# Designing a nanobody against Flavonifractor plautii glutaredoxin

A cysteine, followed by a proline and a glycine at the start of a helix, is the landmark of this site on glutaredoxin from Flavonifractor plautii. Beside it runs a glycine-rich loop. All structures and outcomes here are computed predictions, not assay measurements.

Target sequence: MAIKVYGSNICPGTMRFVSILTAHGIMPQFINVTGSIDHLKEFITFRDTSPLYDGMRGSGAIGFPLVQLEDGTYTRDVNTVLAGLGIDEKMEFSK

Starting nanobody: EVQLVESGGGLVQAGGSLRLSCVASGISISGDTVAWYRQPPGNERDWVATISGTTTYYADSVKGRFTVSRDNAKNTLYLQMNSLEPEDTATYYCWDDFWNIWGQGTLVTVSS

Here is the predicted structure of the unmutated complex.
């Protein structure tokens, strides 16, 4: 089962994360939330109740990317995902 | 290089005020959703305030005391903190939603 990445092709944080994965030979299933109503519904259904979005709901922020790992668990911590795949490169521009 | 750099933290007495700044470089934040978070000592990071376009959002604990604003010409996000309480003691972080990047943080200590 491939890693799923929920985000948008017009979101630079999403596309940078996908680019890091593909540069290291990891081909995620990219769920482009702004390219399909079904993908948007899938994302907002998860976002409405998930503890991962506690403190962000009602804040005006979106919170991309969302990652579903191969074991079916979800995370928003992209650097922990990269480290778990043996990738030294990080998403953060600051510590 | 893309980065966010916070400043303006320090030691302040309860009831006092501070103004935090977050200067962005390598990106323009004028069209972005940008936010302040804070991490109290030994605790998880909590959302404080967001500005998206001209719309502002606040956590209940800071409403009426804190004001978030943005100066697009200076590519800078601000947090005006008034009527500070010891419970506001935390490291304050700037975050850009679209880029998913954080600043390094600036420490605010509110003494009683």
């Amino acid at each position: 089962m491939a890693i799923k990445v929920y985000g948008s092709n017009i979101c630079p944080g999403t596309m940078r994360f996908v680019s890091i994965l593909t540069a290291h030979g990891i081909m995620p299933q990219f769920i482009n939330v702004t390219g399909s109503i079904d993908h948007l519904k899938e994302f907002i259904t998860f976002r409405d109740t998930s503890p991962l979005y506690d403190g962000m709901r009602g804040s005006g922020a979106i919170g991309f990317p969302l990652v579903q790992l191969e074991d079916g668990t979800y995370t928003r911590d992209v650097n922990t995902v990269l480290a778990g795949l043996g990738i030294d490169e990080k998403m953060e521009f600051s510590k | 290089e893309v980065q966010l750099v916070e400043s303006g933290g320090g030691l302040v007495q309860a009831g006092g005020s501070l103004r935090l700044s977050c200067v962005a470089s390598g990106i323009s934040i004028s069209g972005d959703t940008v936010a302040w978070y804070r991490q109290p000592p030994g605790n998880e990071r909590d959302w404080v305030a967001t500005i998206s376009g001209t719309t502002t959002y606040y956590a209940d604990s800071v409403k009426g005391r804190f004001t978030v604003s943005r100066d697009n010409a200076k590519n800078t996000l601000y947090l005006q903190m008034n009527s500070l309480e010891p419970e506001d003691t935390a490291t304050y972080y700037c975050w850009d939603d679209f880029w998913n990047i954080w600043g390094q943080g600036t420490l605010v200590t509110v003494s009683s």

Residues are numbered sequentially along each chain, not by an antibody scheme. Initially, the binder's CDR2 rests on target Ser59 and Gly60, while CDR3 spans target Pro12, Gly13, Met56 and Ala61 through Gly63. Each trial makes script-chosen replacements in the template, meaning the best design so far.

## 1. Asp97→Met, Phe98→Tyr

In the binder's CDR3, Asp97 lies against target Ala61 and Ile62 and hydrogen-bonds to the backbone of Ile62 and Gly63. Binder Phe98 shares a backbone hydrogen bond with target Gly13. In silico, this pair of replacements should lower affinity sharply, and no reliable pose emerges. Methionine cannot reproduce aspartate's polar bonds, a plausible cause, although the tyrosine may contribute.

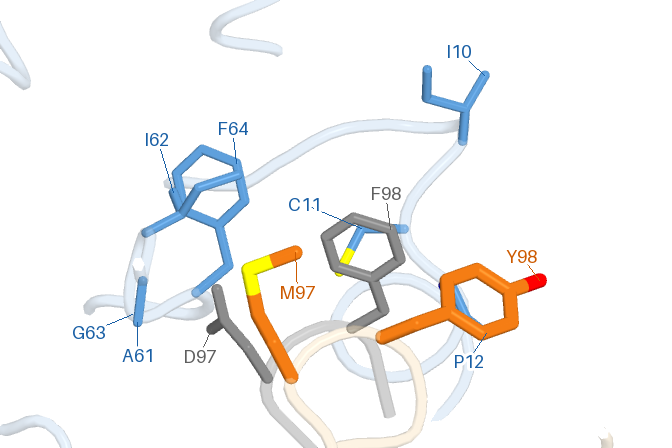
Asp97→Met and Phe98→Tyr overlaid on the template's pose near target Pro12, Ile62 and Gly63, with old side chains gray, new ones orange and target residues blue. Only one of the repeated predictions is pictured each time, with dashes for its possible hydrogen bonds; some don't hold up in repeat predictions, and the text doesn't count them.

## 2. Asp97→Trp, Asn100→His, Ile101→Leu

Besides Asp97, this trial changes binder Asn100, which grazes target Phe64, Pro65 and Val78, and binder Ile101, which has no lasting contact. The sequence containing these replacements is predicted to bind far more loosely. Its placement is uncertain, perhaps because tryptophan is too bulky for aspartate's niche.

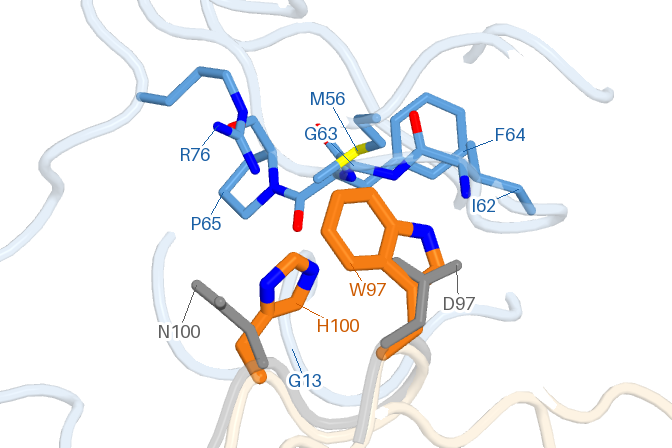
Asp97→Trp and Asn100→His overlaid on the template's pose near target Ile62, Gly63 and Pro65.

## 3. Ser52→Thr, Phe98→Leu

Binder Ser52, in CDR2, only brushes target Gly60, and Phe98 holds target Gly13 through its backbone. With these replacements, the binder is predicted to grip the target better, and it becomes the template.

Thr52 hydrogen-bonds to the backbone of target Ser59, while Leu98 keeps the Gly13 bond and adds packing against Pro12. Binder Gln3 and Asn100 gain contact with target Phe93 and Pro65, respectively. Binder Thr50 loses its hydrogen bond to Ser59, Trp47 leaves that serine, and Tyr57 leaves Gly60. Threonine may position its hydroxyl better, and leucine may fit the proline ring better, but their contributions cannot be separated.

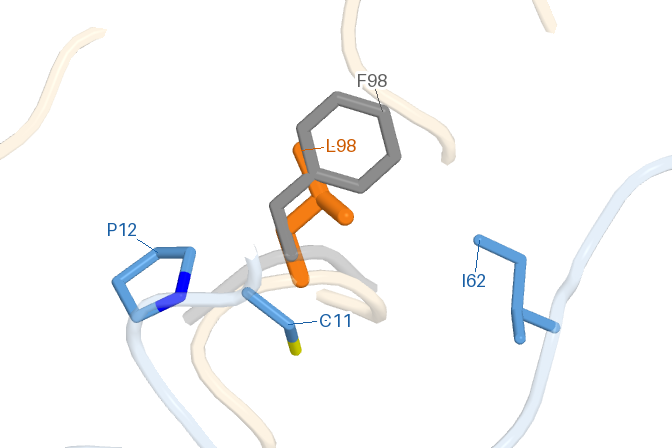
Phe98→Leu beside target Cys11, Pro12 and Ile62.

## 4. Thr50→Phe, Leu98→Thr, Asn100→Asp

Binder Thr50 rests on target Ser59, Leu98 engages Pro12 and Gly13, and Asn100 meets Pro65. When these replacements are modeled, the complex is strongly destabilized, with no dependable pose. Threonine offers the proline less nonpolar surface than leucine, though any of the replacements could be responsible.

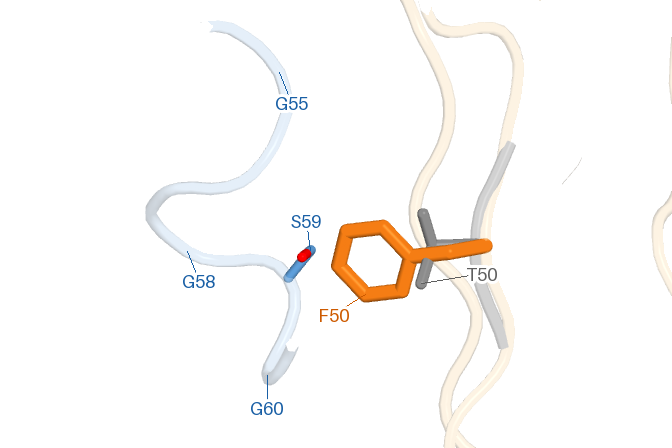
Thr50→Phe overlaid on the template's pose near target Gly55, Ser59 and Gly60.

## 5. Asp97→Asn, Ile101→Val

Binder Asp97 bonds to the target loop's backbone, while Ile101 skims target Arg16, Met91 and Phe93. Relative to the template, these replacements make the predicted interaction much weaker, and the binder finds no clear position. Asparagine matches aspartate in size but is neutral, which suggests that charge matters here, unless the valine is to blame.

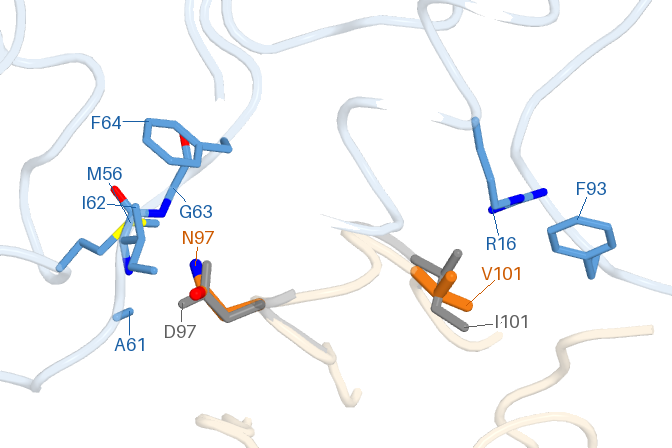
Asp97→Asn and Ile101→Val overlaid on the template's pose near target Arg16, Ile62, Gly63 and Phe93.

## 6. Asp97→Glu, Asn100→Gln

Both binder side chains lengthen by a methylene: Asp97 at target Ile62 and Gly63, and Asn100 at Pro65. The computed binding verdict is much worse, without a trustworthy pose. Glutamate keeps the charge, so reach may matter too, although the glutamine clouds that reading.

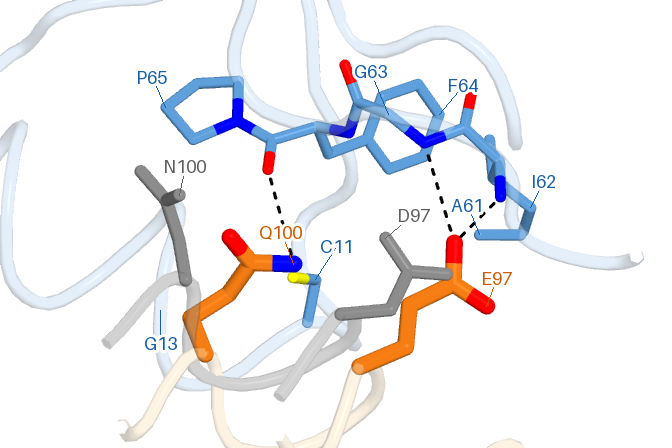
Asp97→Glu and Asn100→Gln near target Ile62, Gly63 and Pro65.

## 7. Thr52→Leu, Trp99→Glu

Binder Thr52 bonds to target Ser59, and Trp99 in CDR3 lies against target Pro12 and Arg16. In silico, these replacements should lower affinity greatly. No convincing pose forms. Leucine lacks the hydroxyl, and glutamate, though it might pair with the arginine, probably cannot substitute for a broad ring against the proline.

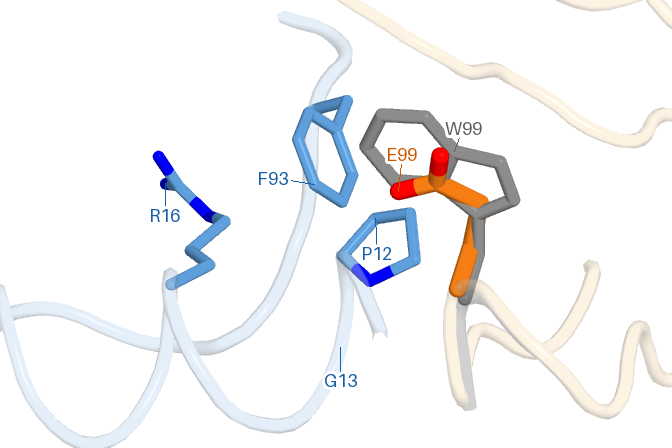
Trp99→Glu near target Pro12, Gly13 and Arg16.

## 8. Thr50→Phe, Tyr57→Arg

In the binder's CDR2, Thr50 touches target Ser59, and Tyr57 touches Gly58 and Ser59. The sequence containing both replacements is predicted to bind more tightly and becomes the template.

Phe50 spreads across target Gly55, Met56, Ser59 and Ala61. Binder Arg57 packs against Gly55 and Ser59 and hydrogen-bonds to the backbone of target Gly55 and target Arg57. Binder Thr33 gains a bond to the Gly60 backbone and Trp47 reaches Asp54, while Trp95 loses Ala61. A glycine-rich loop leaves its backbone accessible, which likely suits both a flat ring and a long hydrogen-bond donor.

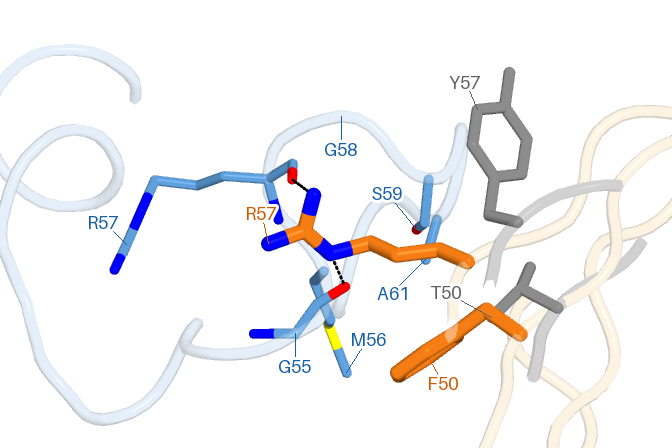
Tyr57→Arg and Thr50→Phe against target Gly55, Met56, Ser59 and Ala61.

## 9. Ser28→Asp, Thr33→Ala, Asn100→Asp

In the binder's CDR1, Ser28 has no lasting contact, while Thr33 bonds to target Gly60 and touches Ala61. Binder Asn100 sits against target Pro65. With these replacements, the binder is expected to grip better, and it takes over as the template.

Asp28 stays clear of the target, Ala33 keeps only the Ala61 contact, and Asp100 remains on Pro65. The gains appear elsewhere: binder Trp95 recovers Ala61, Ile101 meets target Met91, and the Trp102 backbone bonds to Glu92. The smaller alanine may let the binder settle closer, but the contacts do not single out a cause. Since Phe50 and Asp100 are both tolerated here, Leu98→Thr becomes the main suspect in trial 4.

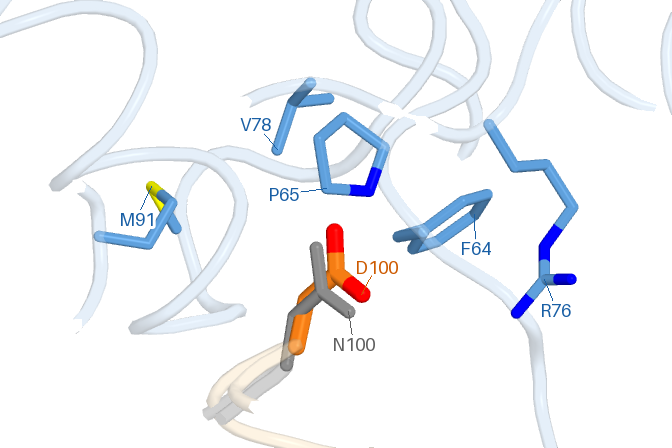
Asn100→Asp near target Pro65, Arg76 and Met91.

## 10. Thr52→Val, Arg57→Asn

Binder Thr52 and Arg57 hydrogen-bond to the backbone of target Ser59 and Gly55, respectively. When these replacements are modeled, the complex is severely destabilized and its geometry is uncertain. Valine keeps threonine's shape without its hydroxyl, and asparagine is much shorter than arginine, so both bonds are probably lost.

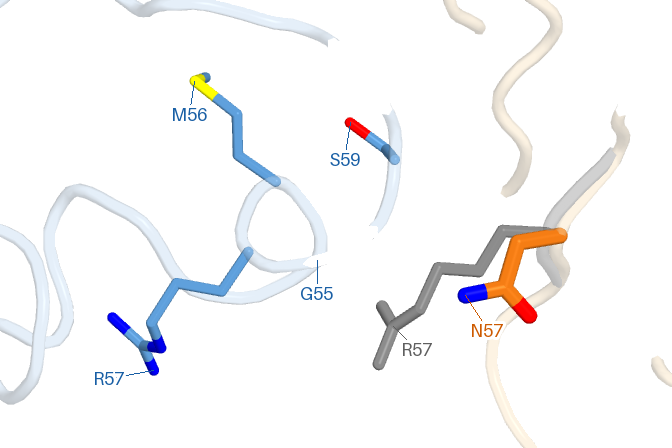
Arg57→Asn overlaid on the template's pose near target Gly55 and Ser59.

## 11. Ala33→Phe, Asp97→Glu, Asp100→Glu

Binder Ala33 touches target Ala61, Asp97 bonds to Ile62 and Gly63, and Asp100 contacts Pro65. Relative to the template, these replacements make the computed interaction far weaker. No reliable pose remains. Every side chain grows, so crowding is plausible, and Glu97 again accompanies a loss.

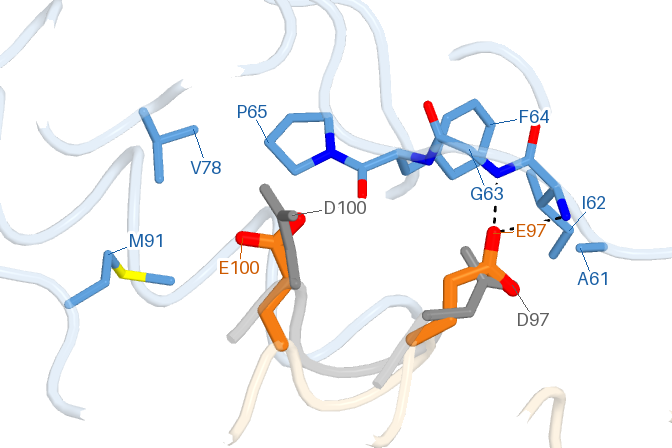
Asp100→Glu and Asp97→Glu near target Ile62, Gly63 and Pro65.

## 12. Arg57→Ile, Ile101→Glu

Binder Arg57 engages target Gly55 and Ser59, while Ile101 lies along target Met91 and Glu92. The predicted binding verdict is much worse, with no settled placement. Isoleucine's side chain cannot donate a hydrogen bond, and the new glutamate may be repelled by target Glu92.

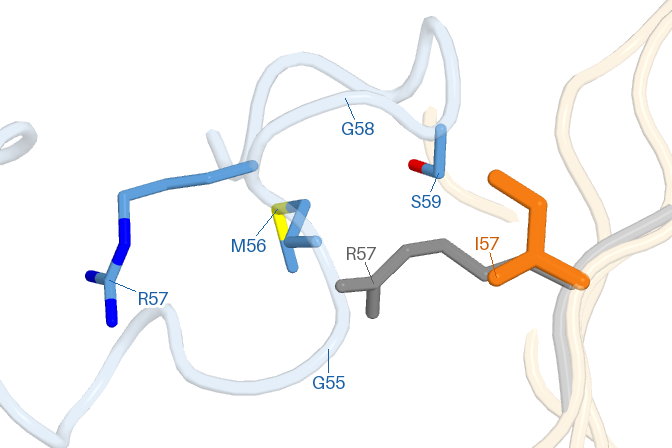
Arg57→Ile overlaid on the template's pose near target Gly55 and Ser59.

## 13. Arg57→Tyr, Asp100→Asn

Binder Arg57, at target Gly55 and Ser59, and Asp100, at Pro65, both revert to their starting identities. In silico, this should lower affinity substantially.

Tyr57 returns to target Gly58 and Ser59 without the Gly55 bond, and Asn100 shifts to Met91. Binder Gln104 picks up target Phe93, but Ile101 and Trp102 lose their hold on Met91 and Glu92. Phe50 is still present, so the ring alone seems insufficient: Arg57, Asp100 or both appear to matter.

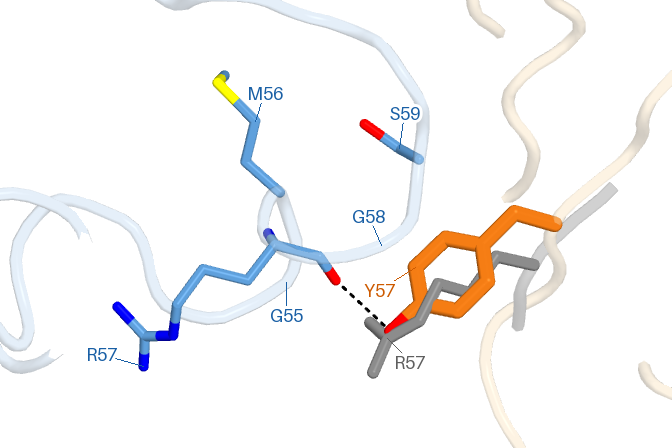
Arg57→Tyr near target Gly55, Gly58 and Ser59.

## 14. Thr52→Val, Asp97→Asn

Binder Thr52 bonds to the target backbone at Ser59, and Asp97 does so at Ile62 and Gly63. The sequence containing these replacements is predicted to bind much more loosely and lacks a credible pose. Both preserve shape, which points to the lost hydroxyl, the lost charge or both.

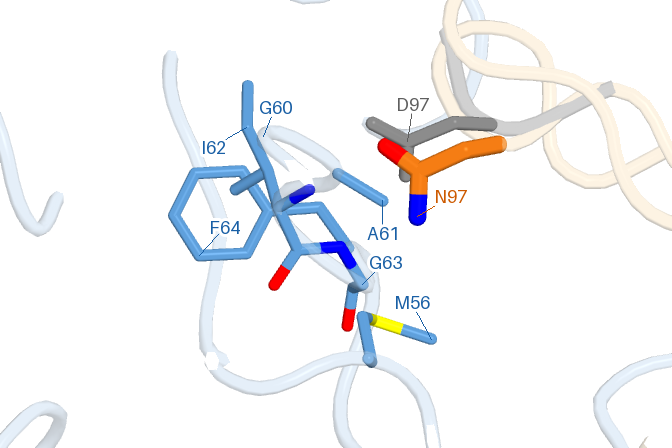
Asp97→Asn overlaid on the template's pose near target Ala61, Ile62 and Gly63.

## 15. Ala33→Leu, Phe50→Met, Leu98→Ile

Binder Ala33 and Phe50 both touch target Ala61, with Phe50 also covering Gly55, Met56 and Ser59. Binder Leu98 engages Pro12 and Gly13. With these replacements, the modeled binder grips far worse, and its position is unresolved. All the side chains stay nonpolar, so shape is the likely problem.

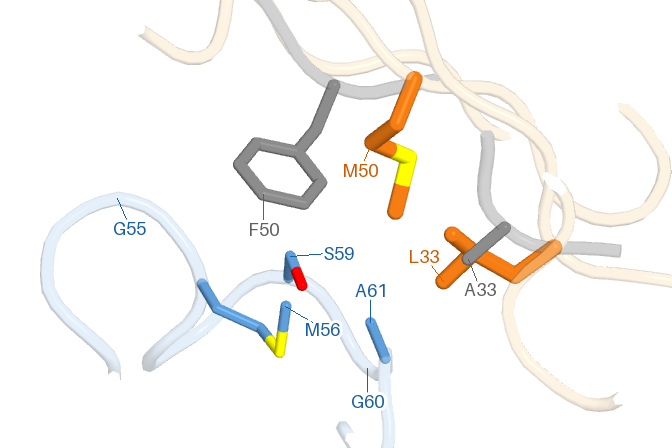
Phe50→Met and Ala33→Leu near target Met56, Ser59 and Ala61.

## 16. Leu98→Ile, Asp100→Trp

Binder Leu98 contacts target Pro12 and Gly13, and Asp100 contacts Pro65. When these replacements are modeled, the complex is greatly destabilized.

Ile98 keeps leucine's contacts. Trp100 covers target Pro65, Val78 and Met91 and bonds to Arg16 through its backbone. Binder Glu1, Thr52 and Arg57 add contacts, but packing disappears between binder Arg57 and target Gly55, Trp95 and Ala61, and Ile101 and Met91. The large ring may nudge the binder out of register, although the contacts do not clearly explain so large a loss.

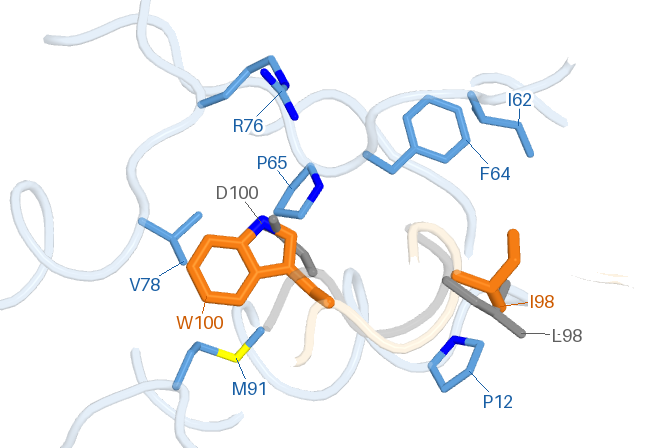
Asp100→Trp and Leu98→Ile near target Pro12, Pro65, Val78 and Met91.

## 17. Thr52→Gly, Asp97→Gln, Leu98→Ile

These binder positions all hydrogen-bond to target backbone: Thr52 at Ser59, Asp97 at Ile62 and Gly63, and Leu98 at Gly13. Relative to the template, the replacements make the predicted interaction far weaker, with no dependable pose. Glycine removes the hydroxyl and glutamine alters both charge and length, either of which could suffice.

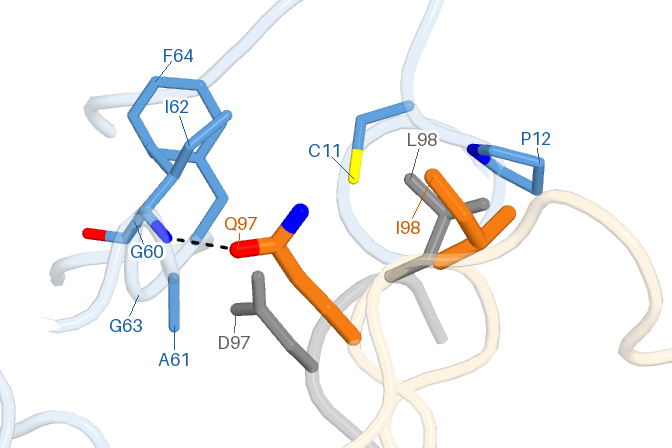
Asp97→Gln and Leu98→Ile near target Pro12, Ile62 and Gly63.

## 18. Phe50→Leu, Leu98→Met

Binder Phe50 covers target Gly55, Met56, Ser59 and Ala61, while Leu98 meets Pro12 and Gly13. The computed binding verdict is much worse.

Met98 preserves leucine's contacts, but Leu50 only grazes the surface that the ring covered. Binder Arg57, Trp95 and Ile101 lose packing against target Gly55, Ala61 and Met91, respectively. The missing ring seems the likelier cause, though it is not tested alone.

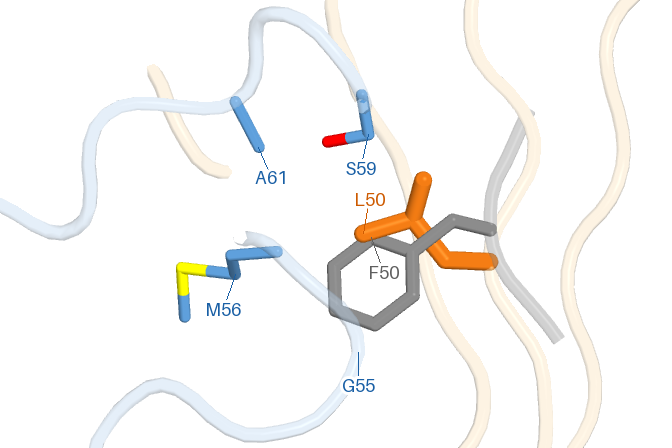
Phe50→Leu near target Gly55, Met56, Ser59 and Ala61.

## The resulting design

The best design comes from trial 9 and is predicted to bind far better than the starting nanobody, with a confidently modeled interface. It carries Asp28, Ala33, Phe50, Thr52, Arg57, Leu98 and Asp100.

Final sequence: EVQLVESGGGLVQAGGSLRLSCVASGIDISGDAVAWYRQPPGNERDWVAFITGTTTRYADSVKGRFTVSRDNAKNTLYLQMNSLEPEDTATYYCWDDLWDIWGQGTLVTVSS

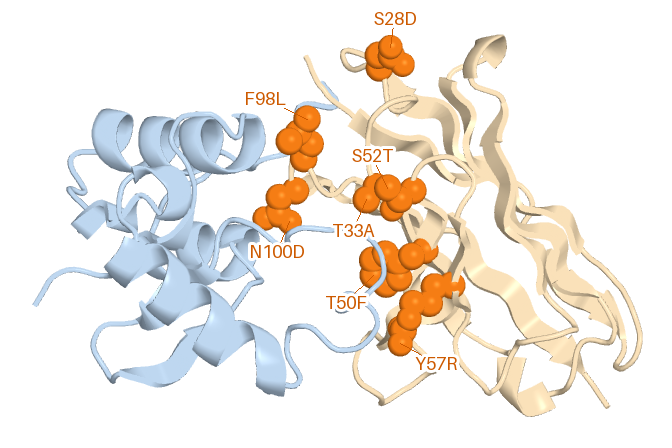
The whole final complex, with the target pale blue, the binder pale orange and side chains that differ from the start as orange spheres.

## What this target wants

Every trial combines replacements, so preferences at individual positions are inferences. The predictions favor a binder that satisfies the exposed backbone of the target's glycine-rich loop. Binder Asp97 is the clearest case: its short, charged side chain bonds to target Ile62 and Gly63, and every variant lacking it loses a reliable pose. In CDR2, the predictions favor threonine's hydroxyl at 52 for target Ser59, arginine's long donor at 57 for Gly55, and a flat aromatic ring at 50.

Around these, the favored binder has a small residue at 33 against target Ala61, Trp95 on Met56 and Ala61, and Leu98 and Trp99 on Pro12. Binder Asp100 sits at target Pro65, while Ile101 and Trp102 hold Met91 and Glu92.

The models argue against replacing Asp97, even with asparagine or glutamate, and against removing the hydrogen-bond donors at 52 and 57. They also disfavor bulk at 33 or 100, a flexible nonpolar chain in place of Phe50, and acidic residues at 99 or 101.